Substitutions in a nanobody directed at a Paenibacillus stress protein

The nanobody covers a patch of the Paenibacillus stress protein where a helical stretch lies beside a β-strand. This surface offers aliphatic side chains and exposed backbone, with charged residues among them. Structures and outcomes alike are computational predictions, and none has been measured.

Target sequence: MYEHLVLLKVKDSFTAEQREETVKKALAFKEEVPGILGISAGVIETENPQHKQGFALALRLTFEDKQACLHYDAHPAHQAFLKEVGPYIEEIIIADYPF

Starting nanobody sequence: QVQLVESGGGLVQPGGSLRLSCAASGFTISDNVMSWVRQAPGEGFEWVSSILWNGVTIDGDSAKGRFTTSRDDAKNTLYLQMSNLQPEDTGVYYCATAGGFTIGGRYDSWGQGTQVTVSS

Structure prediction before any mutation:
Amino acid sequence: MYEHLVLLKVKDSFTAEQREETVKKALAFKEEVPGILGISAGVIETENPQHKQGFALALRLTFEDKQACLHYDAHPAHQAFLKEVGPYIEEIIIADYPF
Amino acid sequence: QVQLVESGGGLVQPGGSLRLSCAASGFTISDNVMSWVRQAPGEGFEWVSSILWNGVTIDGDSAKGRFTTSRDDAKNTLYLQMSNLQPEDTGVYYCATAGGFTIGGRYDSWGQGTQVTVSS
């Protein structure tokens, strides 16, 4: 299996409502993209600012294998998500690993 | 050593077009988020557009419908095709990167810039 973890830091202009809508769009990948075994996404509620480091959104996708993750990267649903959310993103951390 | 060199600026009439180039060395542009940023006289920096590692382009409000960002991975070169230029597009245009995953934020590496002047 292959894990894909994402943390997003977003502009202050990206409202709480927009953040929640982004989470819903990310969760929809489960139905739109082949090879996703599991997904979670949420608005980060970490209370300690030193632990949070200003990141606002987290996504976790579990794929069948690395090839499924590579296909997701190029998939139209993912590309549309990036075009829509990208203008509001300041930083991204990505962690990919097999397990 | 990371280097970014912009070119292709110049004087153009309103409604005109220009194509900017940014030659990169010391790193692979397709592994990074690459951005175009501009500065009008007496103003701060404005993010124009970005291109992601997977080729997805993300446009700022000023670029939508008029500017197209692209890259040539074999030449390690970033491009900005500008059309329907107006006087408010006048400024110095920079290509920039933060050595990773910054979109529209703080940048660690910048070129020297290329001047675009739109005047009748």
């Amino acid at each position: 299996m292959y894990e894909h973890l994402v943390l997003l830091k977003v502009k202050d202009s990206f409202t709480a409502e927009q953040r929640e809508e982004t989470v819903k769009k990310a969760l929809a990948f489960k139905e739109e993209v082949p090879g996703i075994l599991g997904i979670s996404a949420g608005v980060i509620e970490t209370e300690n600012p030193q632990h949070k480091q200003g990141f606002a959104l987290a996504l976790r996708l579990t794929f069948e294998d690395k090839q499924a993750c590579l296909h997701y990267d190029a998939h139209p649903a993912h590309q549309a998500f990036l075009k829509e959310v990208g203008p509001y993103i300041e930083e991204i951390i990505i962690a990919d690993y097999p397990f | 050593q990371v280097q970014l060199v912009e070119s292709g600026g110049g004087l153009v009439q309103p409604g005109g077009s220009l194509r900017l180039s940014c030659a990169a060395s010391g790193f692979t542009i397709s592994d990074n988020v690459m951005s175009w940023v501009r500065q009008a006289p007496g103003e701060g920096f404005e993010w124009v557009s970005s291109i992601l590692w997977n080729g997805v382009t993300i446009d700022g409000d000023s670029a939508k419908g008029r500017f197209t960002t692209s890259r040539d991975d074999a030449k390690n070169t970033l491009y900005l095709q500008m059309s329907n230029l107006q006087p408010e597009d006048t400024g110095v245009y920079y290509c920039a990167t933060a050595g990773g995953f910054t979109i529209g934020g703080r940048y660690d590496s910048w070129g020297q810039g290329t001047q675009v002047t739109v005047s009748s």

Residues are numbered sequentially along each chain, without an antibody numbering scheme. Initially, CDR2 residues Leu52, Asn54, Val56, Thr57 and Ile58 and framework Trp47 meet the target's helical surface between Asp73 and Pro87. CDR2 Trp53 rests on target Ile94, while CDR3 residues Phe101 and Ile103 reach target Ile92 and Ile89, respectively. Each design is made from and compared with the working design, the best so far.

Design 1. Assuming the binder acquires L52I+I103L, the complex is predicted to be less stable. Binder Leu52 normally rests against target Leu82, and binder Ile103 against target Ile89, but the variant cannot be placed reliably. Both substitutions preserve size and hydrophobicity while moving a branch point, which suggests that shape matters at one or both sites. The starting sequence remains the working design.

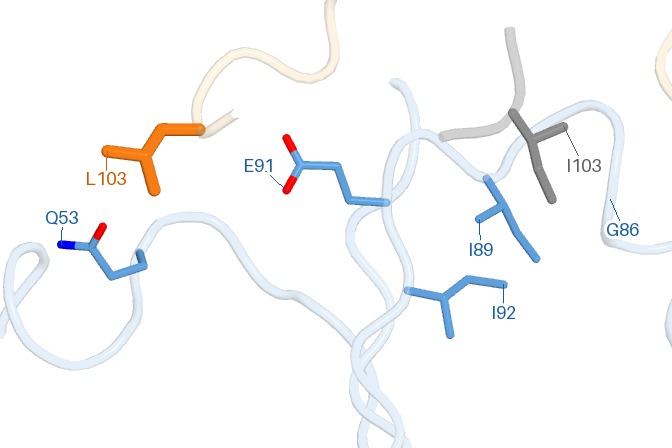
I103L overlaid on the earlier pose, with the old side chain in gray, the new one in orange and target residues, including Gly86, Ile89 and Ile92, in blue. Here and below, any dashes link polar atoms that lie close in one sampled model; the text follows the consensus of the predictions, so the two can differ.

Design 2. If T57V+G99L is applied, predicted binding goes down, and the pair is dropped. Binder Thr57 hydrogen-bonds to target Lys83 through both backbone and side chain, whereas CDR3 Gly99 has no lasting contact. No dependable pose emerges. Valine lacks the hydroxyl and leucine adds bulk at a flexible loop position, so either could be responsible.

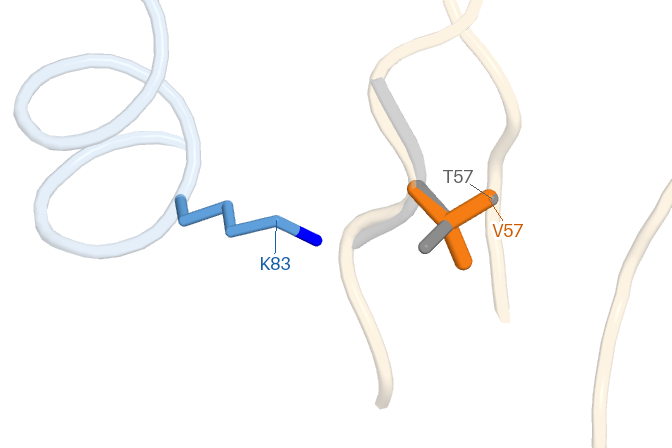
T57V overlaid on the earlier pose beside target Lys83.

Design 3. The computed effect of M34V+G100R on binding is positive. CDR1 position 34 stays off the interface. In CDR3, Arg100 replaces a glycine without steady contacts, forms a salt bridge with target Glu91 and lies against target Phe55 and Ile93. Binder Trp53 also gains contact with target Ile92. Arginine's long, charged side chain plausibly gains more here than it loses by approaching the like charge of target Lys9, although the two substitutions are not tested separately. Both enter the working design.

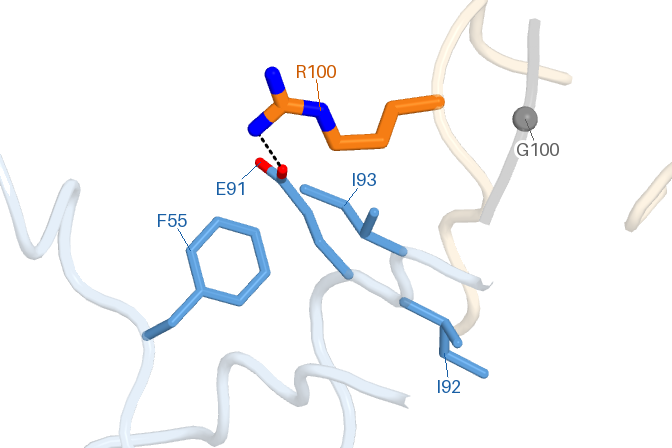
G100R among target Phe55, Glu91, Ile92 and Ile93, with the old binder overlaid on the new pose.

Design 4. The I103P form is predicted to grip the target far less tightly and is discarded. Binder Ile103 supplies a hydrophobic contact with target Ile89, whereas the proline variant has no well-defined placement. Proline removes a backbone NH and restricts the chain, so it may distort CDR3 as well as shorten the side chain's reach.

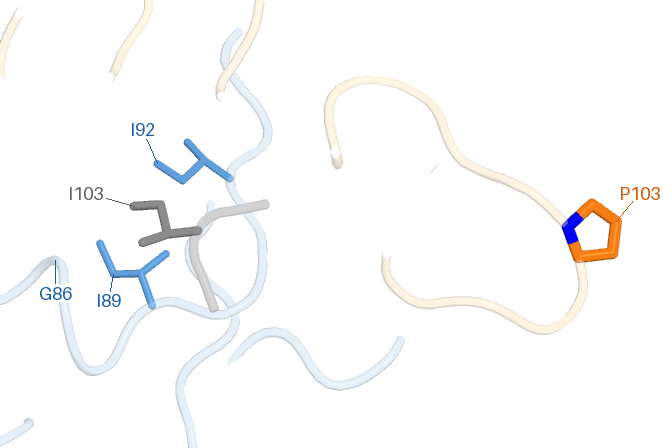
I103P overlaid on the earlier pose near target Gly86, Ile89 and Ile92.

Design 5. With F101Y applied, modelled binding is greatly enhanced. Binder Phe101 pairs its backbone with target Ile92 and lays its ring against Ile92 and Ile94. In a shifted pose, Tyr101 instead hydrogen-bonds to the backbone of target Gly86 and contacts target Ile89 and Ile92. Binder Trp53 leaves target Ile92 and Ile94, and binder Asn54 loses its bond to the target Asp73 side chain. A ring that covers hydrophobic residues while offering a hydroxyl to exposed backbone apparently outweighs these losses. F101Y is carried forward.

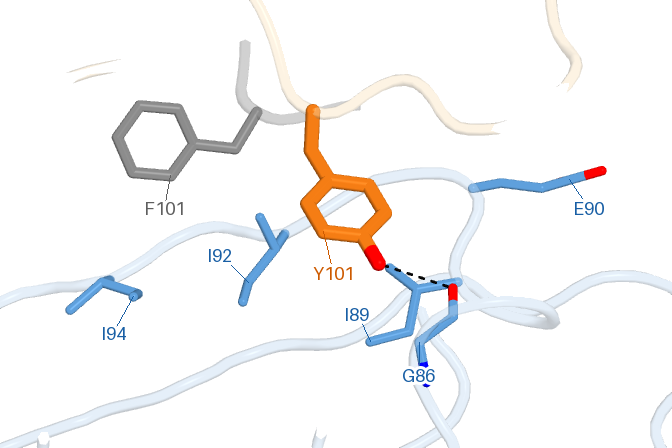
F101Y with target Gly86, Ile89, Glu90, Ile92 and Ile94.

Design 6. Assuming the binder acquires L52V+I58L, the complex is expected to be much less stable. In the working design, Leu52 meets target Leu82 and Ile58 covers target Gly86 and Pro87. The variant's position is uncertain, but shortening one side chain and rebranching the other may spoil the fit of CDR2 against the helix. Neither is kept.

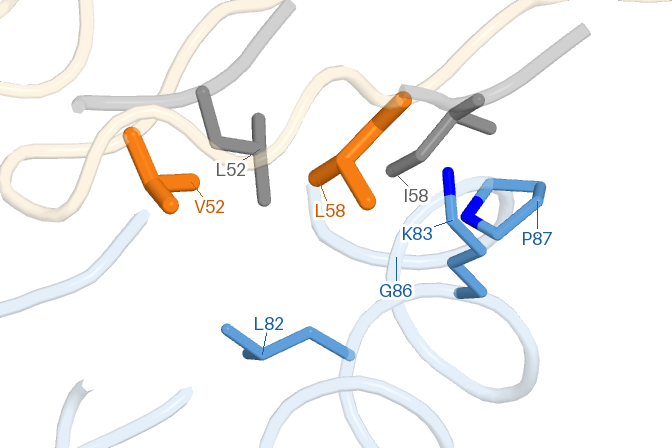
L52V+I58L with target Leu82, Lys83, Gly86 and Pro87.

Design 7. If N54G+I103W is applied, predicted binding falls sharply, and the working design stands. Binder Asn54 touches target Asp73 and hydrogen-bonds to its backbone, while binder Ile103 now only grazes target Lys11 and Gly86. Glycine removes the bonding amide and tryptophan may be too bulky, but without a reliable pose neither explanation can be confirmed.

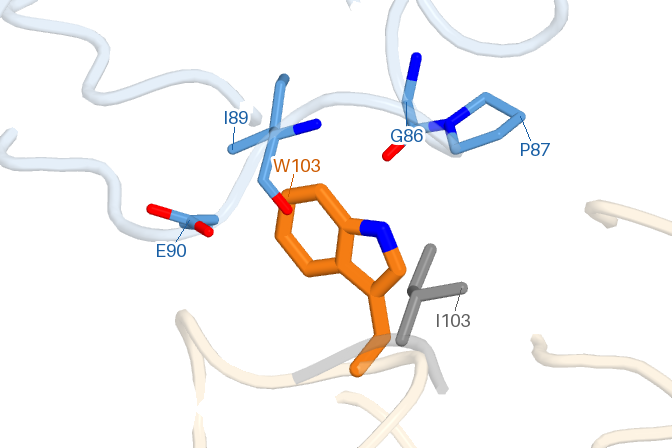
I103W overlaid on the earlier pose near target Gly86, Pro87, Ile89 and Glu90.

Design 8. The computed effect of I58L+Y101R is strongly negative. Binder Leu58 keeps contact with target Gly86 but not Pro87. Arg101 gives up the tyrosine's hydrogen bond and packing, merely brushing target Ile92 and Ile94. The pose shifts, bringing binder Trp47, Trp53 and Ile103 onto target Pro87, Ile94 and Ile89, respectively, without making up the difference. A charged side chain may suit these isoleucines poorly, though Leu58 could share the cost. Both are set aside.

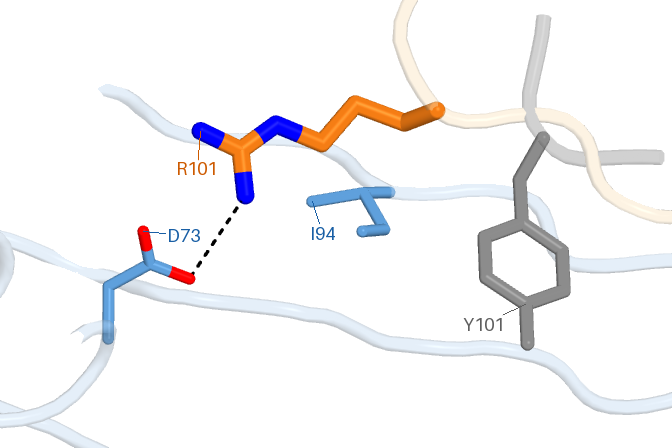
Y101R with target Asp73 and Ile94, with the old binder overlaid on the new pose.

Design 9. The I58V form is predicted to hold the target much less tightly and is not retained. Valine still touches target Gly86 and Pro87, and binder Trp47 gains contact with Pro87, but binder Tyr101 loses its hydrogen bond to Gly86. Isoleucine's additional carbon may therefore help set the spacing that this neighboring bond requires.

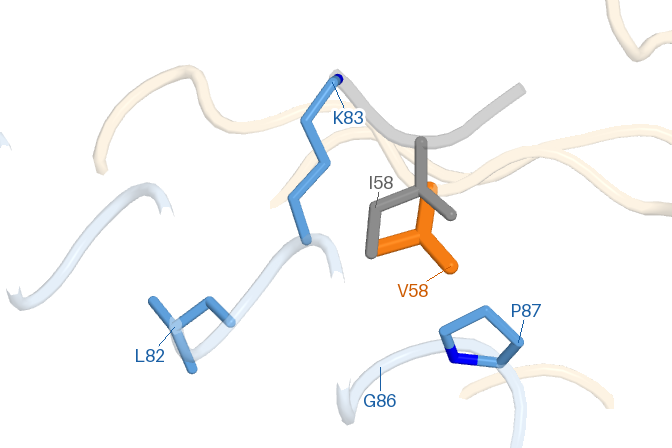
I58V with target Leu82, Lys83, Gly86 and Pro87.

Design 10. With I103L applied, modelled binding is greatly reduced. Binder Leu103 settles on target Ile89, where isoleucine only skims target Lys11 and Gly86, and binder Trp53 regains target Ile94. However, the pose moves, and binder Tyr101 loses both its bond to Gly86 and its contact with Ile89. Leucine may compete with the tyrosine for the same surface. The working design keeps Ile103.

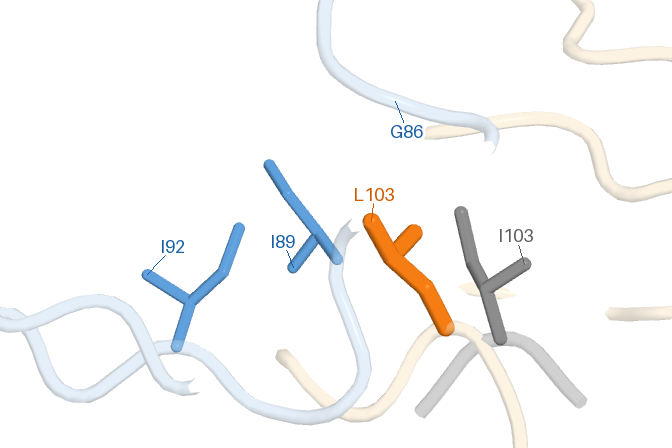
I103L near target Gly86, Ile89 and Ile92, with the old binder overlaid on the new pose.

Design 11. Assuming the binder acquires V56Y, the predicted complex is far less stable. Binder Val56 sits against Gln79 and Leu82 on the target helix, and the variant finds no convincing pose. An aromatic ring is probably too large for a site that accommodates compact valine, which stays.

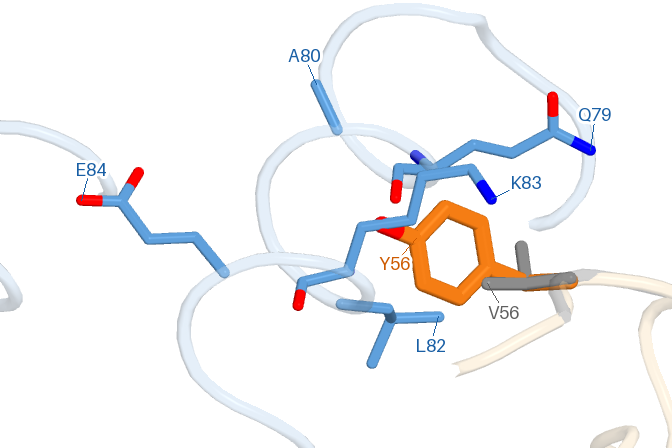
V56Y overlaid on the earlier pose near target Gln79, Leu82 and Lys83.

Design 12. If I58G+Y101M is applied, binding is expected to drop steeply, and neither substitution is adopted. Glycine removes the side chain covering target Gly86 and Pro87. Methionine lacks both the hydroxyl that bonds to Gly86 and the ring that meets target Ile89 and Ile92. The variant cannot be positioned with confidence, perhaps because adjacent anchors are lost together.

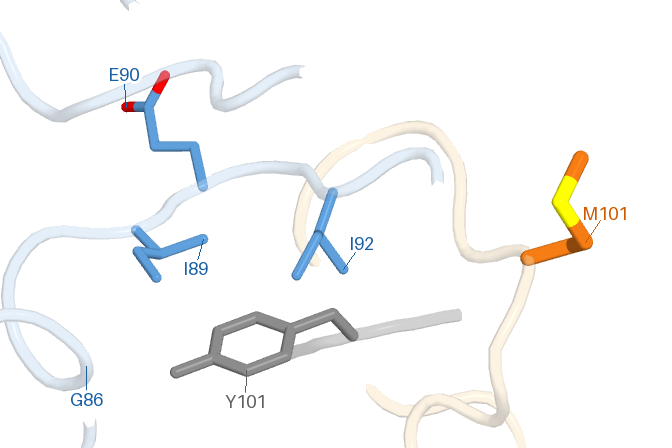
Y101M overlaid on the earlier pose near target Gly86, Ile89, Glu90 and Ile92.

Design 13. The predicted effect of T57K+I103V is strongly negative, leaving the working design unchanged. Lysine replaces the threonine that hydrogen-bonds to target Lys83, and valine trims a side chain in light contact with target Lys11 and Gly86. Repulsion between binder Lys57 and target Lys83 is plausible, but the pose is unresolved and the valine may also contribute.

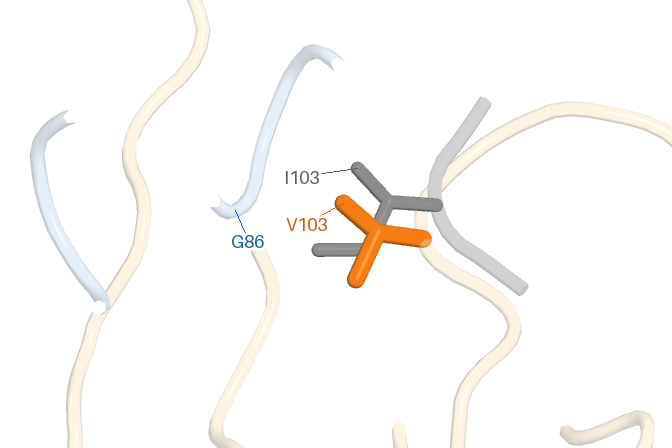
I103V overlaid on the earlier pose beside target Gly86.

Design 14. The N54D form is computed to grip the target far less tightly and is rejected. Binder Asn54 lies against target Asp73 and bonds to its backbone, whereas the variant has no trustworthy pose. Aspartate has nearly the same shape, but it cannot donate that hydrogen bond and brings negative charge toward an acidic residue, which probably explains the loss.

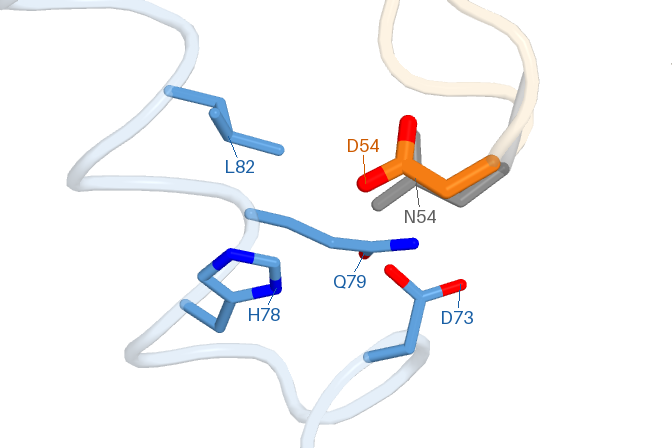
N54D overlaid on the earlier pose near target Asp73, His78, Gln79 and Leu82.

Design 15. With T57V+G104T applied, predicted binding is greatly enhanced, and both join the working design. Binder Val57 keeps only the backbone bond to target Lys83. In CDR3, Thr104 replaces a glycine with no persistent contact, rests on target Lys11 and bonds to the target Ile89 backbone through its own backbone and hydroxyl. As the pose shifts, binder Trp47 gains target Pro87, and binder Trp53 gains target Ile92 and Ile94. Binder Tyr101 exchanges its Gly86 bond and Ile89 contact for backbone pairing with Ile92 and packing on Ile94. CDR3 thus appears to align along the target strand. The new contacts, and the presence of T57V in the unfavorable design 2, are consistent with a role for Thr104, but neither substitution is isolated.

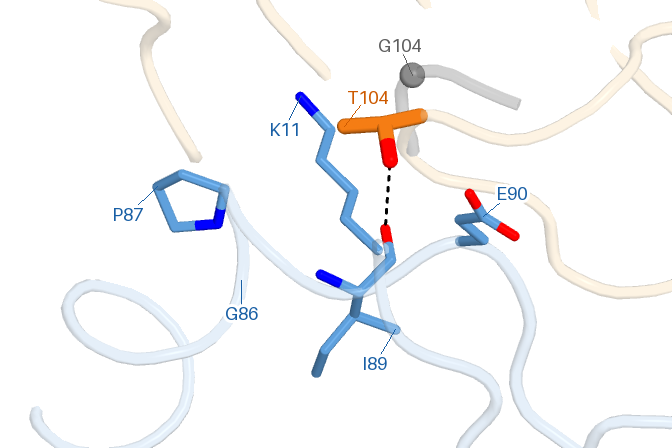
G104T near target Lys11, Ile89 and Glu90, with the old binder overlaid on the new pose.

Design 16. Assuming the binder acquires Y101R+G105Q, the modelled complex is much less stable. CDR3 Gln105 preserves the glycine's backbone bond with target Glu90, but Arg101 loses the tyrosine's hold on target Ile92 and Ile94. In the altered pose, binder Ile103 takes over pairing and packing with Ile92, binder Trp53 leaves both target isoleucines, and binder Asn54 loses a bond to target Asp73. Reduced aromatic cover of the strand is a likely cause, although Gln105 may play a part. The pair is dropped.

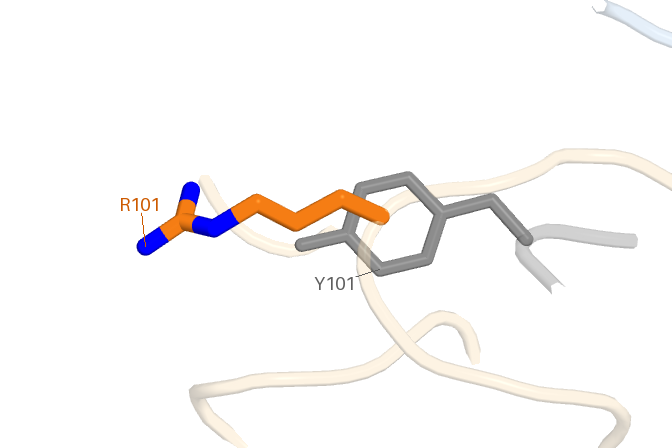
Y101R with the old binder overlaid on the new pose and no target residue near enough to draw.

Design 17. If Y101D is applied, predicted binding goes down sharply, so tyrosine is retained. No reliable pose replaces the one in which binder Tyr101 pairs with target Ile92 and covers Ile92 and Ile94. A short carboxylate presumably offers these isoleucines little packing and is costly to withdraw from water.

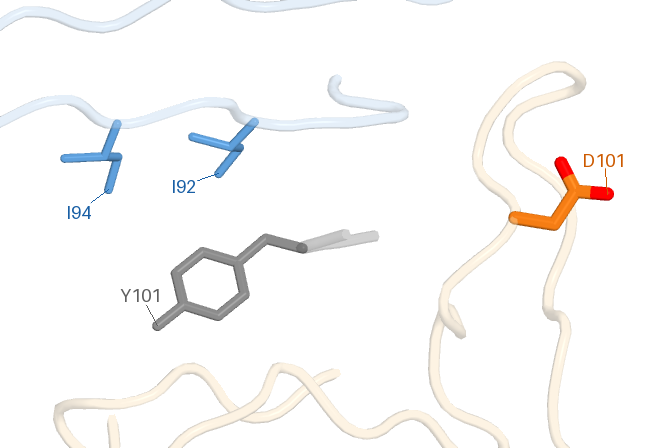
Y101D overlaid on the earlier pose beside target Ile92 and Ile94.

Design 18. The computed effect of I58Y is strongly negative, and it is not kept. Binder Ile58 fits against target Leu82, Gly86 and Pro87, while the variant's placement is uncertain. Since the smaller valine also fares poorly in design 9, this site appears to require a particular size and shape.

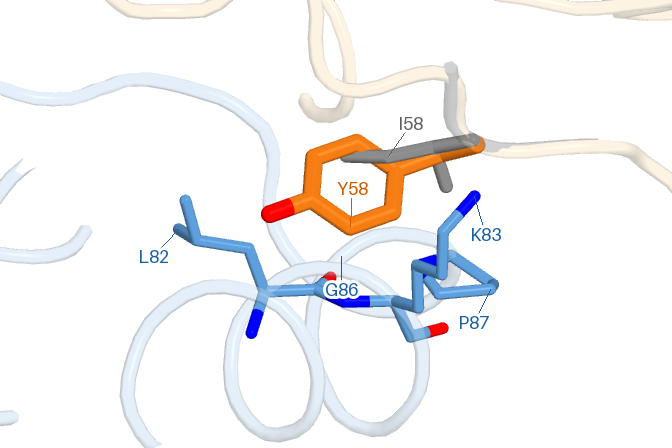
I58Y overlaid on the earlier pose near target Leu82, Lys83, Gly86 and Pro87.

The best design overall is design 15, which carries M34V+T57V+G100R+F101Y+G104T. It is predicted to bind far better than the starting nanobody, and its interface is modelled with confidence.

Final sequence: QVQLVESGGGLVQPGGSLRLSCAASGFTISDNVVSWVRQAPGEGFEWVSSILWNGVVIDGDSAKGRFTTSRDDAKNTLYLQMSNLQPEDTGVYYCATAGRYTITGRYDSWGQGTQVTVSS

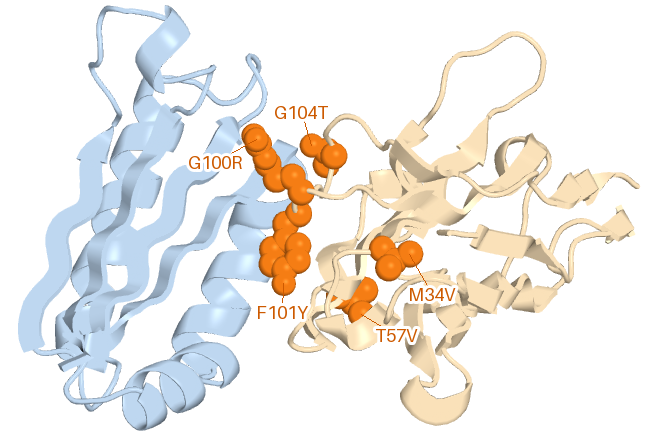
The whole final complex, with the target in pale blue, the binder in pale orange and side chains that differ from the start as orange spheres.

On the target's helical surface, the predictions favor closely fitted aliphatic side chains: binder Leu52 and Val56 around target Leu82, and binder Ile58 over target Gly86 and Pro87, supported by framework Trp47. They also favor a neutral hydrogen-bond donor, Asn54, facing target Asp73. Binder position 57 can engage target Lys83 through its backbone alone.

Along the strand, the favored binder places Arg100 by target Glu91 and the aromatic Trp53 and Tyr101 on target Ile92 and Ile94. Its Tyr101, Ile103, Thr104 and Gly105 pair with the backbone of target Ile89, Glu90 and Ile92. Among the retained substitutions, only F101Y is tested alone.

The predictions argue against large rings at binder positions 56 and 58, a smaller side chain at 58, an acid at 54, charge at 101, and leucine or proline at 103. Even conservative exchanges can carry a large predicted cost on this surface, so a new contact is best judged together with what it displaces.